# Side-chain swaps in a nanobody directed at a Neomegalonema SCP2 domain

The surface that this nanobody (VHH) covers on the SCP2 sterol-binding domain-containing protein from Neomegalonema consists of two short helical stretches and their adjoining loop residues. All structures and binding outcomes described here are computational predictions, and none has been measured.

Target sequence, possibly one domain of the protein: MDAQKIAKAVETAKDKLSGADSLGATILFEFKDGGAVFVDGRGGAPEVREGTPGEEAQCVIRANFDTFKELMDGELNPTVAFMTGKIKIDGSMGVAMKLAQIL

Starting binder sequence: QVQLVESGGGLVQAGGSLRLSCAASGSTVSDYNMGWYRQAPGKERELVAAILIDGSTHYADSVKGRFTISRDNAKNTVYLQMNSLKPEDTAVYYCNFQLLVLRGGGDGYDHYWGKGTPVTVSS

This is the structural model for those sequences.
Amino acid sequence: MDAQKIAKAVETAKDKLSGADSLGATILFEFKDGGAVFVDGRGGAPEVREGTPGEEAQCVIRANFDTFKELMDGELNPTVAFMTGKIKIDGSMGVAMKLAQIL
Amino acid sequence: QVQLVESGGGLVQAGGSLRLSCAASGSTVSDYNMGWYRQAPGKERELVAAILIDGSTHYADSVKGRFTISRDNAKNTVYLQMNSLKPEDTAVYYCNFQLLVLRGGGDGYDHYWGKGTPVTVSS
């Protein structure tokens, strides 16, 4: 994944999560083409930065970039994304559920 | 203990119809997101239709307009009505119940699969 896509992914996640309450956890979005977005939700408002694939997080969400974008834009239901296998979840499913409620 | 039993599969000619049933025990069907999946030989299992807790539905593009998922809470059963069947619909069909839950000391993910009901559509 090129640097332009990663920067866009970080910006998109920041915009989507900017008004959210604390998630109480860390989340890594890991993209199939490489690259990652890290969300530190342990404090108040979630903080978003570029992540590193394989970086430790309480919830790891794996998807391709198009799926990630559809989720953040509200065009894909998170439950359906999970049921179709468009996303894979490692770690805390409860954290994933909290995130799905925000999206 | 949650158990799911599929029925209604069989052999049918192209253009025909079948209704699959997924009868649940040990749970209430309206408390779960429900999916019908299928797996043809040599292929990965795919979601065909879903009915979510809120009643909204989702269909794979390959079955839109031909298949209908529904839920009967009084019978604790989920159905898949399959119309205008095609040979490419041949597969083993599985029902699946899913719910994310929070438990004391952690969180959890309840999911249950039926054993499957085979469907063969002949030309």

Numbering is sequential along each chain and follows no antibody scheme. On the target, one helical stretch presents T79, V80, F82, M83 and T84, and the other presents M93, G94, V95 and M97, while N77, G91 and S92 lie in loops. The binder's framework and CDR2 meet the first stretch, and its CDR3 reaches both. Each candidate carries one swap made in the incumbent, the best design so far, and is compared with it.

## M34Y

Binder residue M34, in CDR1, only grazes target M83. The M34Y variant is predicted to bind less strongly than the incumbent.

Tyrosine is just as marginal to the interface, although binder Q98 gains contact with target F82. These contacts do not explain the loss; the large ring may fit poorly within the nanobody itself.

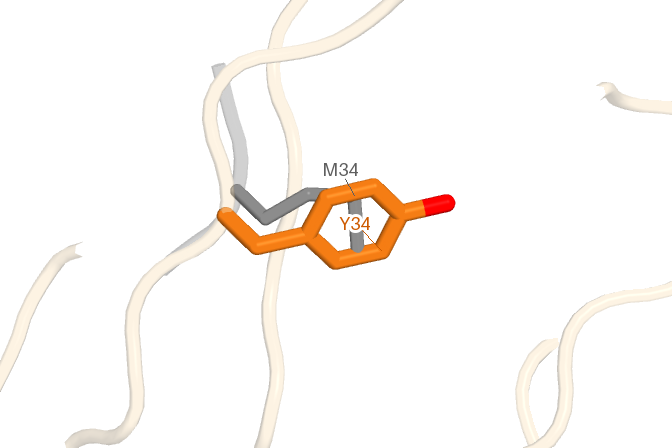
The M34Y swap, with the old side chain in gray and the new one in orange; target residues, blue in other close-ups, are too distant to be drawn. Dashes in these pictures mark polar contacts in a single prediction; some don't hold up in repeat predictions, and the text doesn't count them.

## N33T

N33 of CDR1 lightly touches target T79 and M83. When the binder is modified by N33T, its predicted affinity falls sharply.

The candidate cannot be placed on the target with confidence, so no contacts are available to explain the loss.

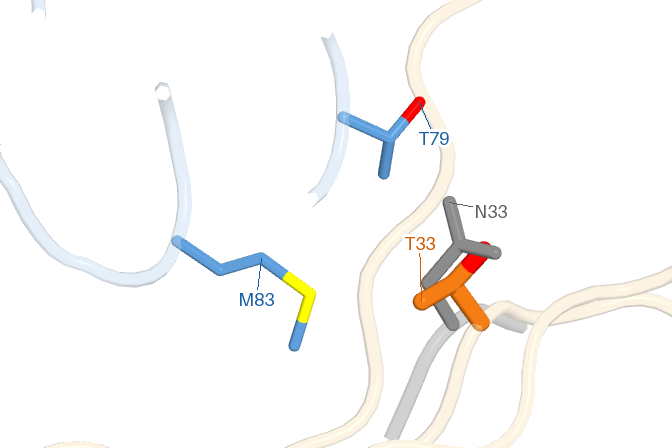
The N33T swap with target T79 and M83.

## Q98V

Q98, in CDR3, rests against target M83. Set against the incumbent, the Q98V variant is a weaker predicted binder.

Valine makes no consistent contact with the target, and binder D107 stops packing against target G94. The shorter side chain probably cannot span the distance to M83.

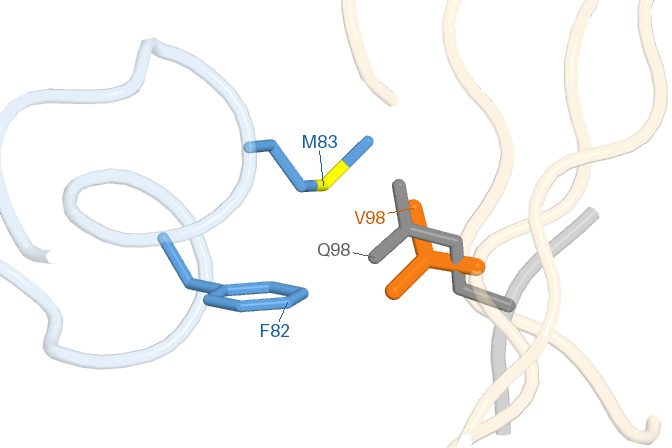
The Q98V swap with target F82 and M83.

## V101G

V101 of CDR3 has no lasting contact with the target. Introduced into this binder, V101G improves predicted binding, and the candidate becomes the incumbent.

Glycine only brushes target M97, but neighboring binder residue L100 gains packing against target F82, while D107 loses its packing against target G94. The benefit is probably indirect: glycine permits backbone angles that valine disfavors, which may let the loop seat L100 better.

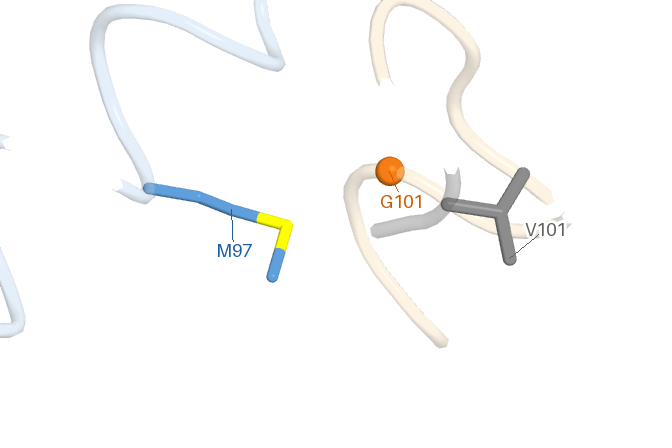
The V101G swap with target M97.

## M34I

M34 of CDR1 still makes only glancing contact with target M83. The binder bearing M34I is expected to hold the target better than the incumbent does, and the swap is carried forward with V101G.

The contacts are unchanged and do not account for the gain. This position usually faces a nanobody's core, where a compact, β-branched residue may support CDR1 better than methionine or tyrosine.

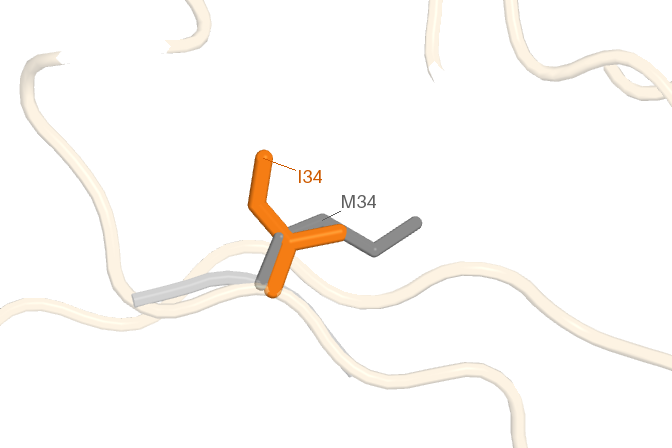
The M34I swap, with no target residue near enough to be drawn.

## G35A

G35 of CDR1 lies just within reach of target M83. Following G35A, the modelled complex shows severely impaired binding.

Alanine also scarcely touches M83, and binder N33 loses the packing against target T79 that it has in the incumbent. There may be no room here even for a methyl group, so that adding one displaces nearby parts of the interface.

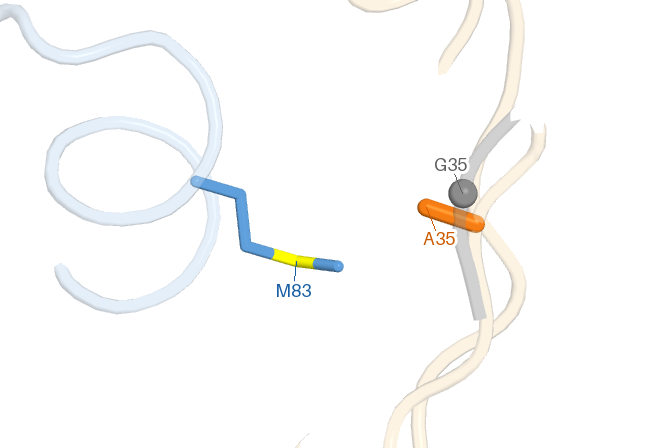
The G35A swap with target M83.

## Q98L

In the incumbent, Q98 of CDR3 only skims target F82 and M83. The Q98L variant is predicted to bind more strongly, and the swap joins V101G and M34I in a new incumbent.

Leucine packs against both target residues. It reaches farther than valine and lacks the polar amide of glutamine, which probably explains why it suits this phenylalanine and methionine better than either.

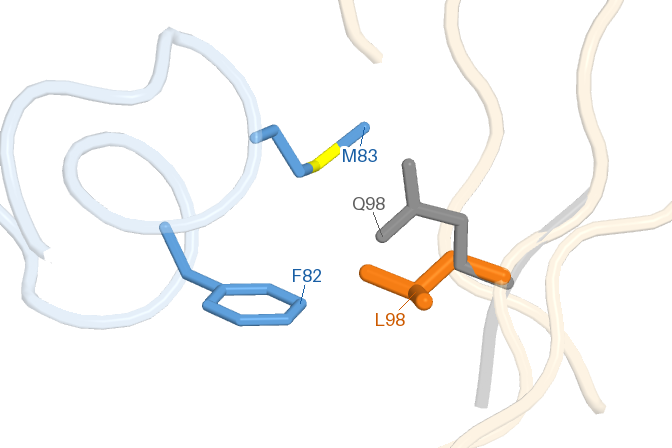
The Q98L swap with target F82 and M83.

## H58M

H58 of CDR2 lies against target V80. With the H58M swap, computed affinity drops steeply.

Methionine keeps the V80 contact and adds target T84, but packing is lost elsewhere: binder L52 from target T79, D107 from S92, and Y109 from F82. The flexible chain may shift how the whole binder sits, at a cost that outweighs the local gain.

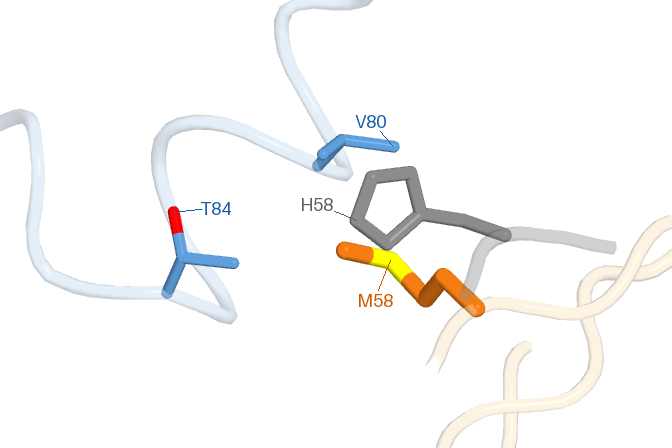
The H58M swap with target V80 and T84.

## L100N

L100 of CDR3 nestles among target F82, M93 and M97, bridging the two helical stretches. Compared with the incumbent, the L100N variant is a far weaker predicted binder.

Asparagine retains only a faint contact with M97, and binder D107 no longer packs against target S92. Although it is close to leucine in shape, its amide is probably a poor partner for this nonpolar cluster.

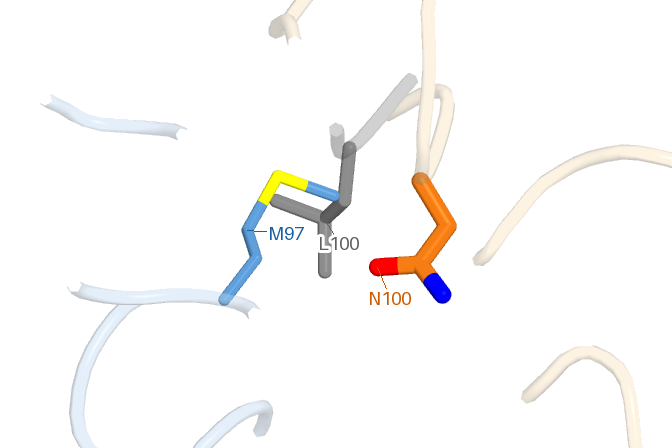
The L100N swap with target M97, the old binder superimposed on the new pose.

## L100Y

L100Y puts an aromatic ring in place of the same leucine, which contacts target F82, M93 and M97. The swap is a major setback for predicted binding.

Tyrosine packs against both methionines but not F82. Bulk alone appears insufficient, and a flat ring tipped with a hydroxyl may be unable to settle where the branched leucine does.

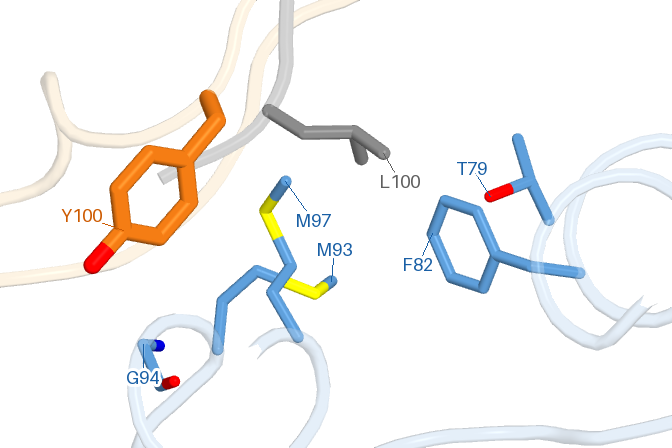
The L100Y swap with target T79, F82, M93, G94 and M97.

## G108V

G108 of CDR3 makes slight contact with target M93. The binder bearing G108V is predicted to hold the target less well than the incumbent does.

Valine engages M93 no further, although binder D107 gains a hydrogen bond to that residue's backbone. The contacts leave the loss unexplained; the loop may need the flexibility of glycine here.

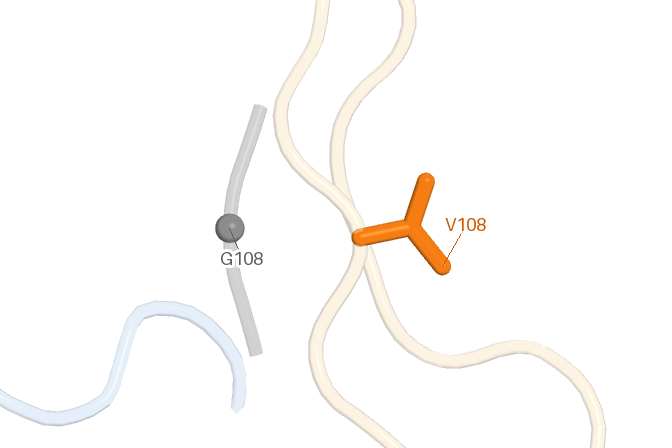
The G108V swap, with the old binder superimposed on the new pose and no target residue near enough to be drawn.

## L52Q

L52 of CDR2 covers target T79 and V80. After L52Q, the modelled complex shows greatly weakened binding.

Glutamine stays against T79 but gives up V80. Its polar end probably makes a poor substitute for leucine over the methyl groups of these two residues.

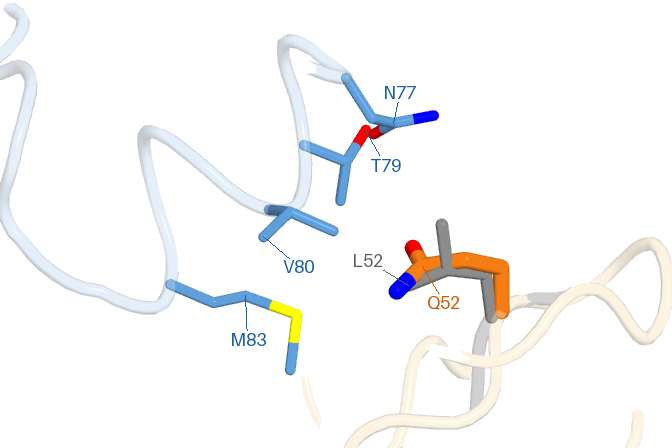
The L52Q swap with target N77, T79, V80 and M83.

## L52E

L52E replaces the same leucine, lying on target T79 and V80, with an acidic residue. The variant is predicted to bind less strongly than the incumbent.

Glutamate packs against T79 and forms hydrogen bonds with target N77 and T79, while binder H58 gains contact with N77. As with glutamine, packing against V80 is lost. The new bonds may explain why the penalty is milder than for L52Q, but they apparently do not repay the lost packing and the cost of partly burying a charge.

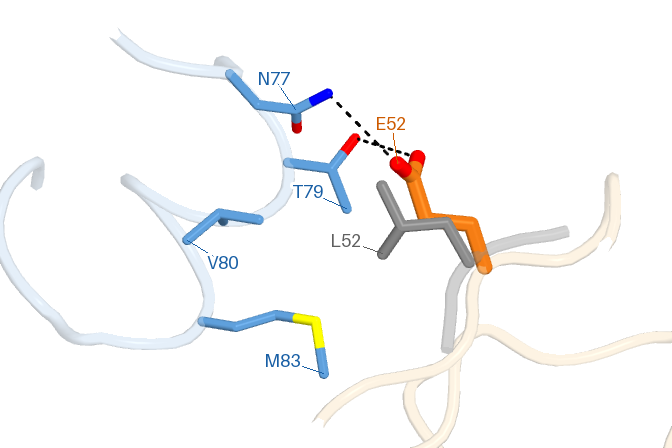
The L52E swap with target N77, T79, V80 and M83.

## L100D

L100D places a short acidic side chain where the CDR3 leucine meets target F82, M93 and M97. With this modification, predicted affinity falls by a wide margin.

Aspartate packs only against M97. Binder L102 gains contact with target Q101, but L52 loses target T79, and D107 loses both its hydrogen bond and its packing with target S92. A carboxylate is costly to strip of water, and placing one on this nonpolar patch seems to disturb even distant contacts.

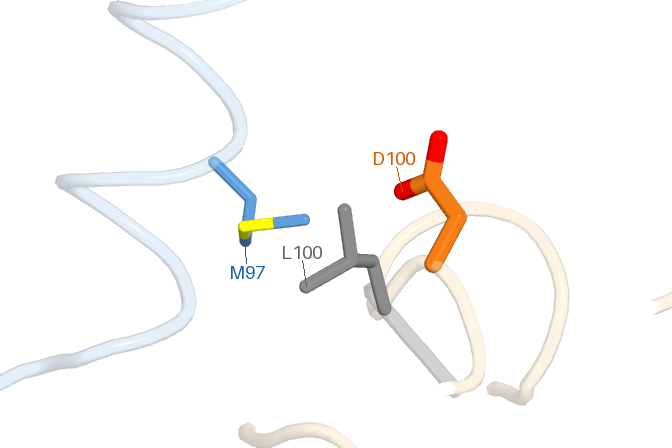
The L100D swap with target M97, the old binder superimposed on the new pose.

## L100E

L100E substitutes a longer acid for the leucine that touches target F82, M93 and M97. Set against the incumbent, this candidate is a much weaker predicted binder.

Glutamate likewise keeps only M97, and binder L98 stops packing against target M83. Extra length evidently does little to offset the charge. Asparagine, tyrosine, aspartate and glutamate all lose F82, which suggests that this site selects for both aliphatic character and shape.

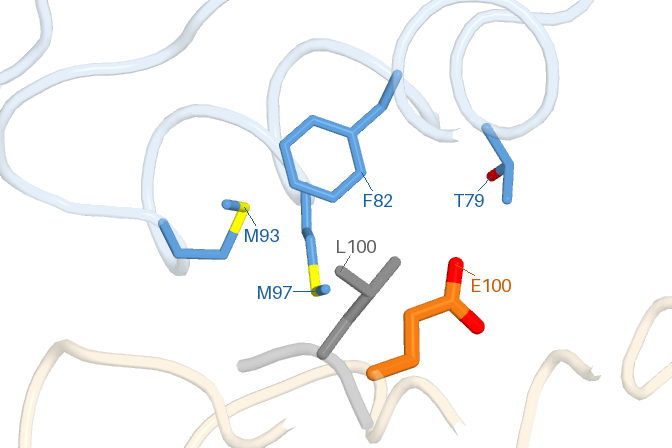
The L100E swap with target T79, F82, M93 and M97.

## D107F

D107 of CDR3 forms a hydrogen bond with target S92 and lies against S92, M93 and G94. Introduced into the incumbent, D107F is a setback for predicted binding.

Phenylalanine packs against target M93, G94 and M97 but cannot make the hydrogen bond, and binder L100 loses contact with target F82 and M93. The ring probably both removes a polar anchor and crowds the leucine from its place.

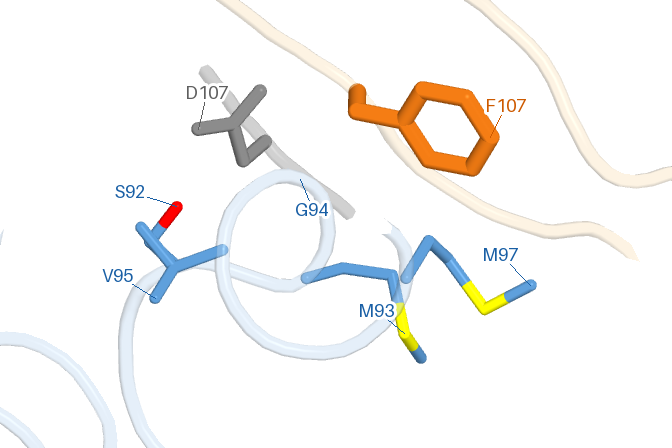
The D107F swap with target S92, M93, G94, V95 and M97.

## I34V

I34 of CDR1, introduced earlier, is barely in contact with target M83. The binder bearing I34V is expected to hold the target about as well as the incumbent, which keeps its isoleucine.

Valine makes the same marginal contact. The similar outcome fits the inference that a compact, β-branched residue helps here by supporting the binder's own structure.

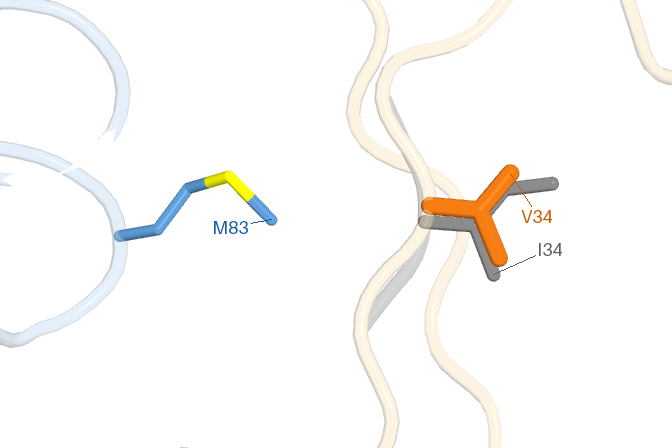
The I34V swap with target M83.

## The design carrying M34I, Q98L and V101G

The best design overall combines M34I, Q98L and V101G. It is predicted to bind far better than the starting nanobody, and its interface is modelled with confidence.

Final binder sequence: QVQLVESGGGLVQAGGSLRLSCAASGSTVSDYNIGWYRQAPGKERELVAAILIDGSTHYADSVKGRFTISRDNAKNTVYLQMNSLKPEDTAVYYCNFLLLGLRGGGDGYDHYWGKGTPVTVSS

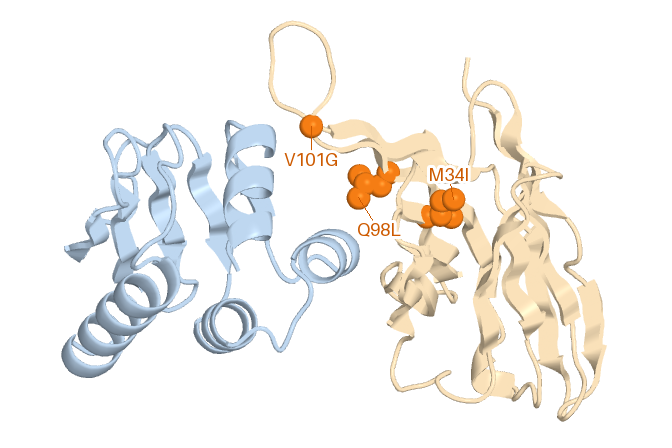
The whole final complex, with the target in pale blue, the binder in pale orange and the side chains that differ from the start as orange spheres.

## What the target wants from a binder

The predictions favor aliphatic side chains of the right reach on this methionine-rich surface. Three binder leucines are central: L100 against target F82, M93 and M97, L98 against F82 and M83, and L52 against T79 and V80. Around them, the predictions favor keeping binder N33 at target T79, H58 at V80, and D107 with its hydrogen bond to S92.

Binder L47 and A50 also enclose target M83, Y37 forms a hydrogen bond with its backbone, and Y109 lies against target F82 and M93. None of these four is varied, so their preferences remain untested.

Binder positions with little direct contact matter as well, probably by shaping the loops. Predicted binding is best with glycine at 35, 101 and 108, and with isoleucine or valine at 34.

The predictions argue against polar or acidic residues at binder positions 52 and 100, the aromatic swaps tried at 34, 100 and 107, and a side chain as short as valine at 98. They also disfavor threonine at 33 and methionine at 58. Where a swap adds a contact or hydrogen bond at the expense of the leucines' packing, the predictions favor keeping that packing.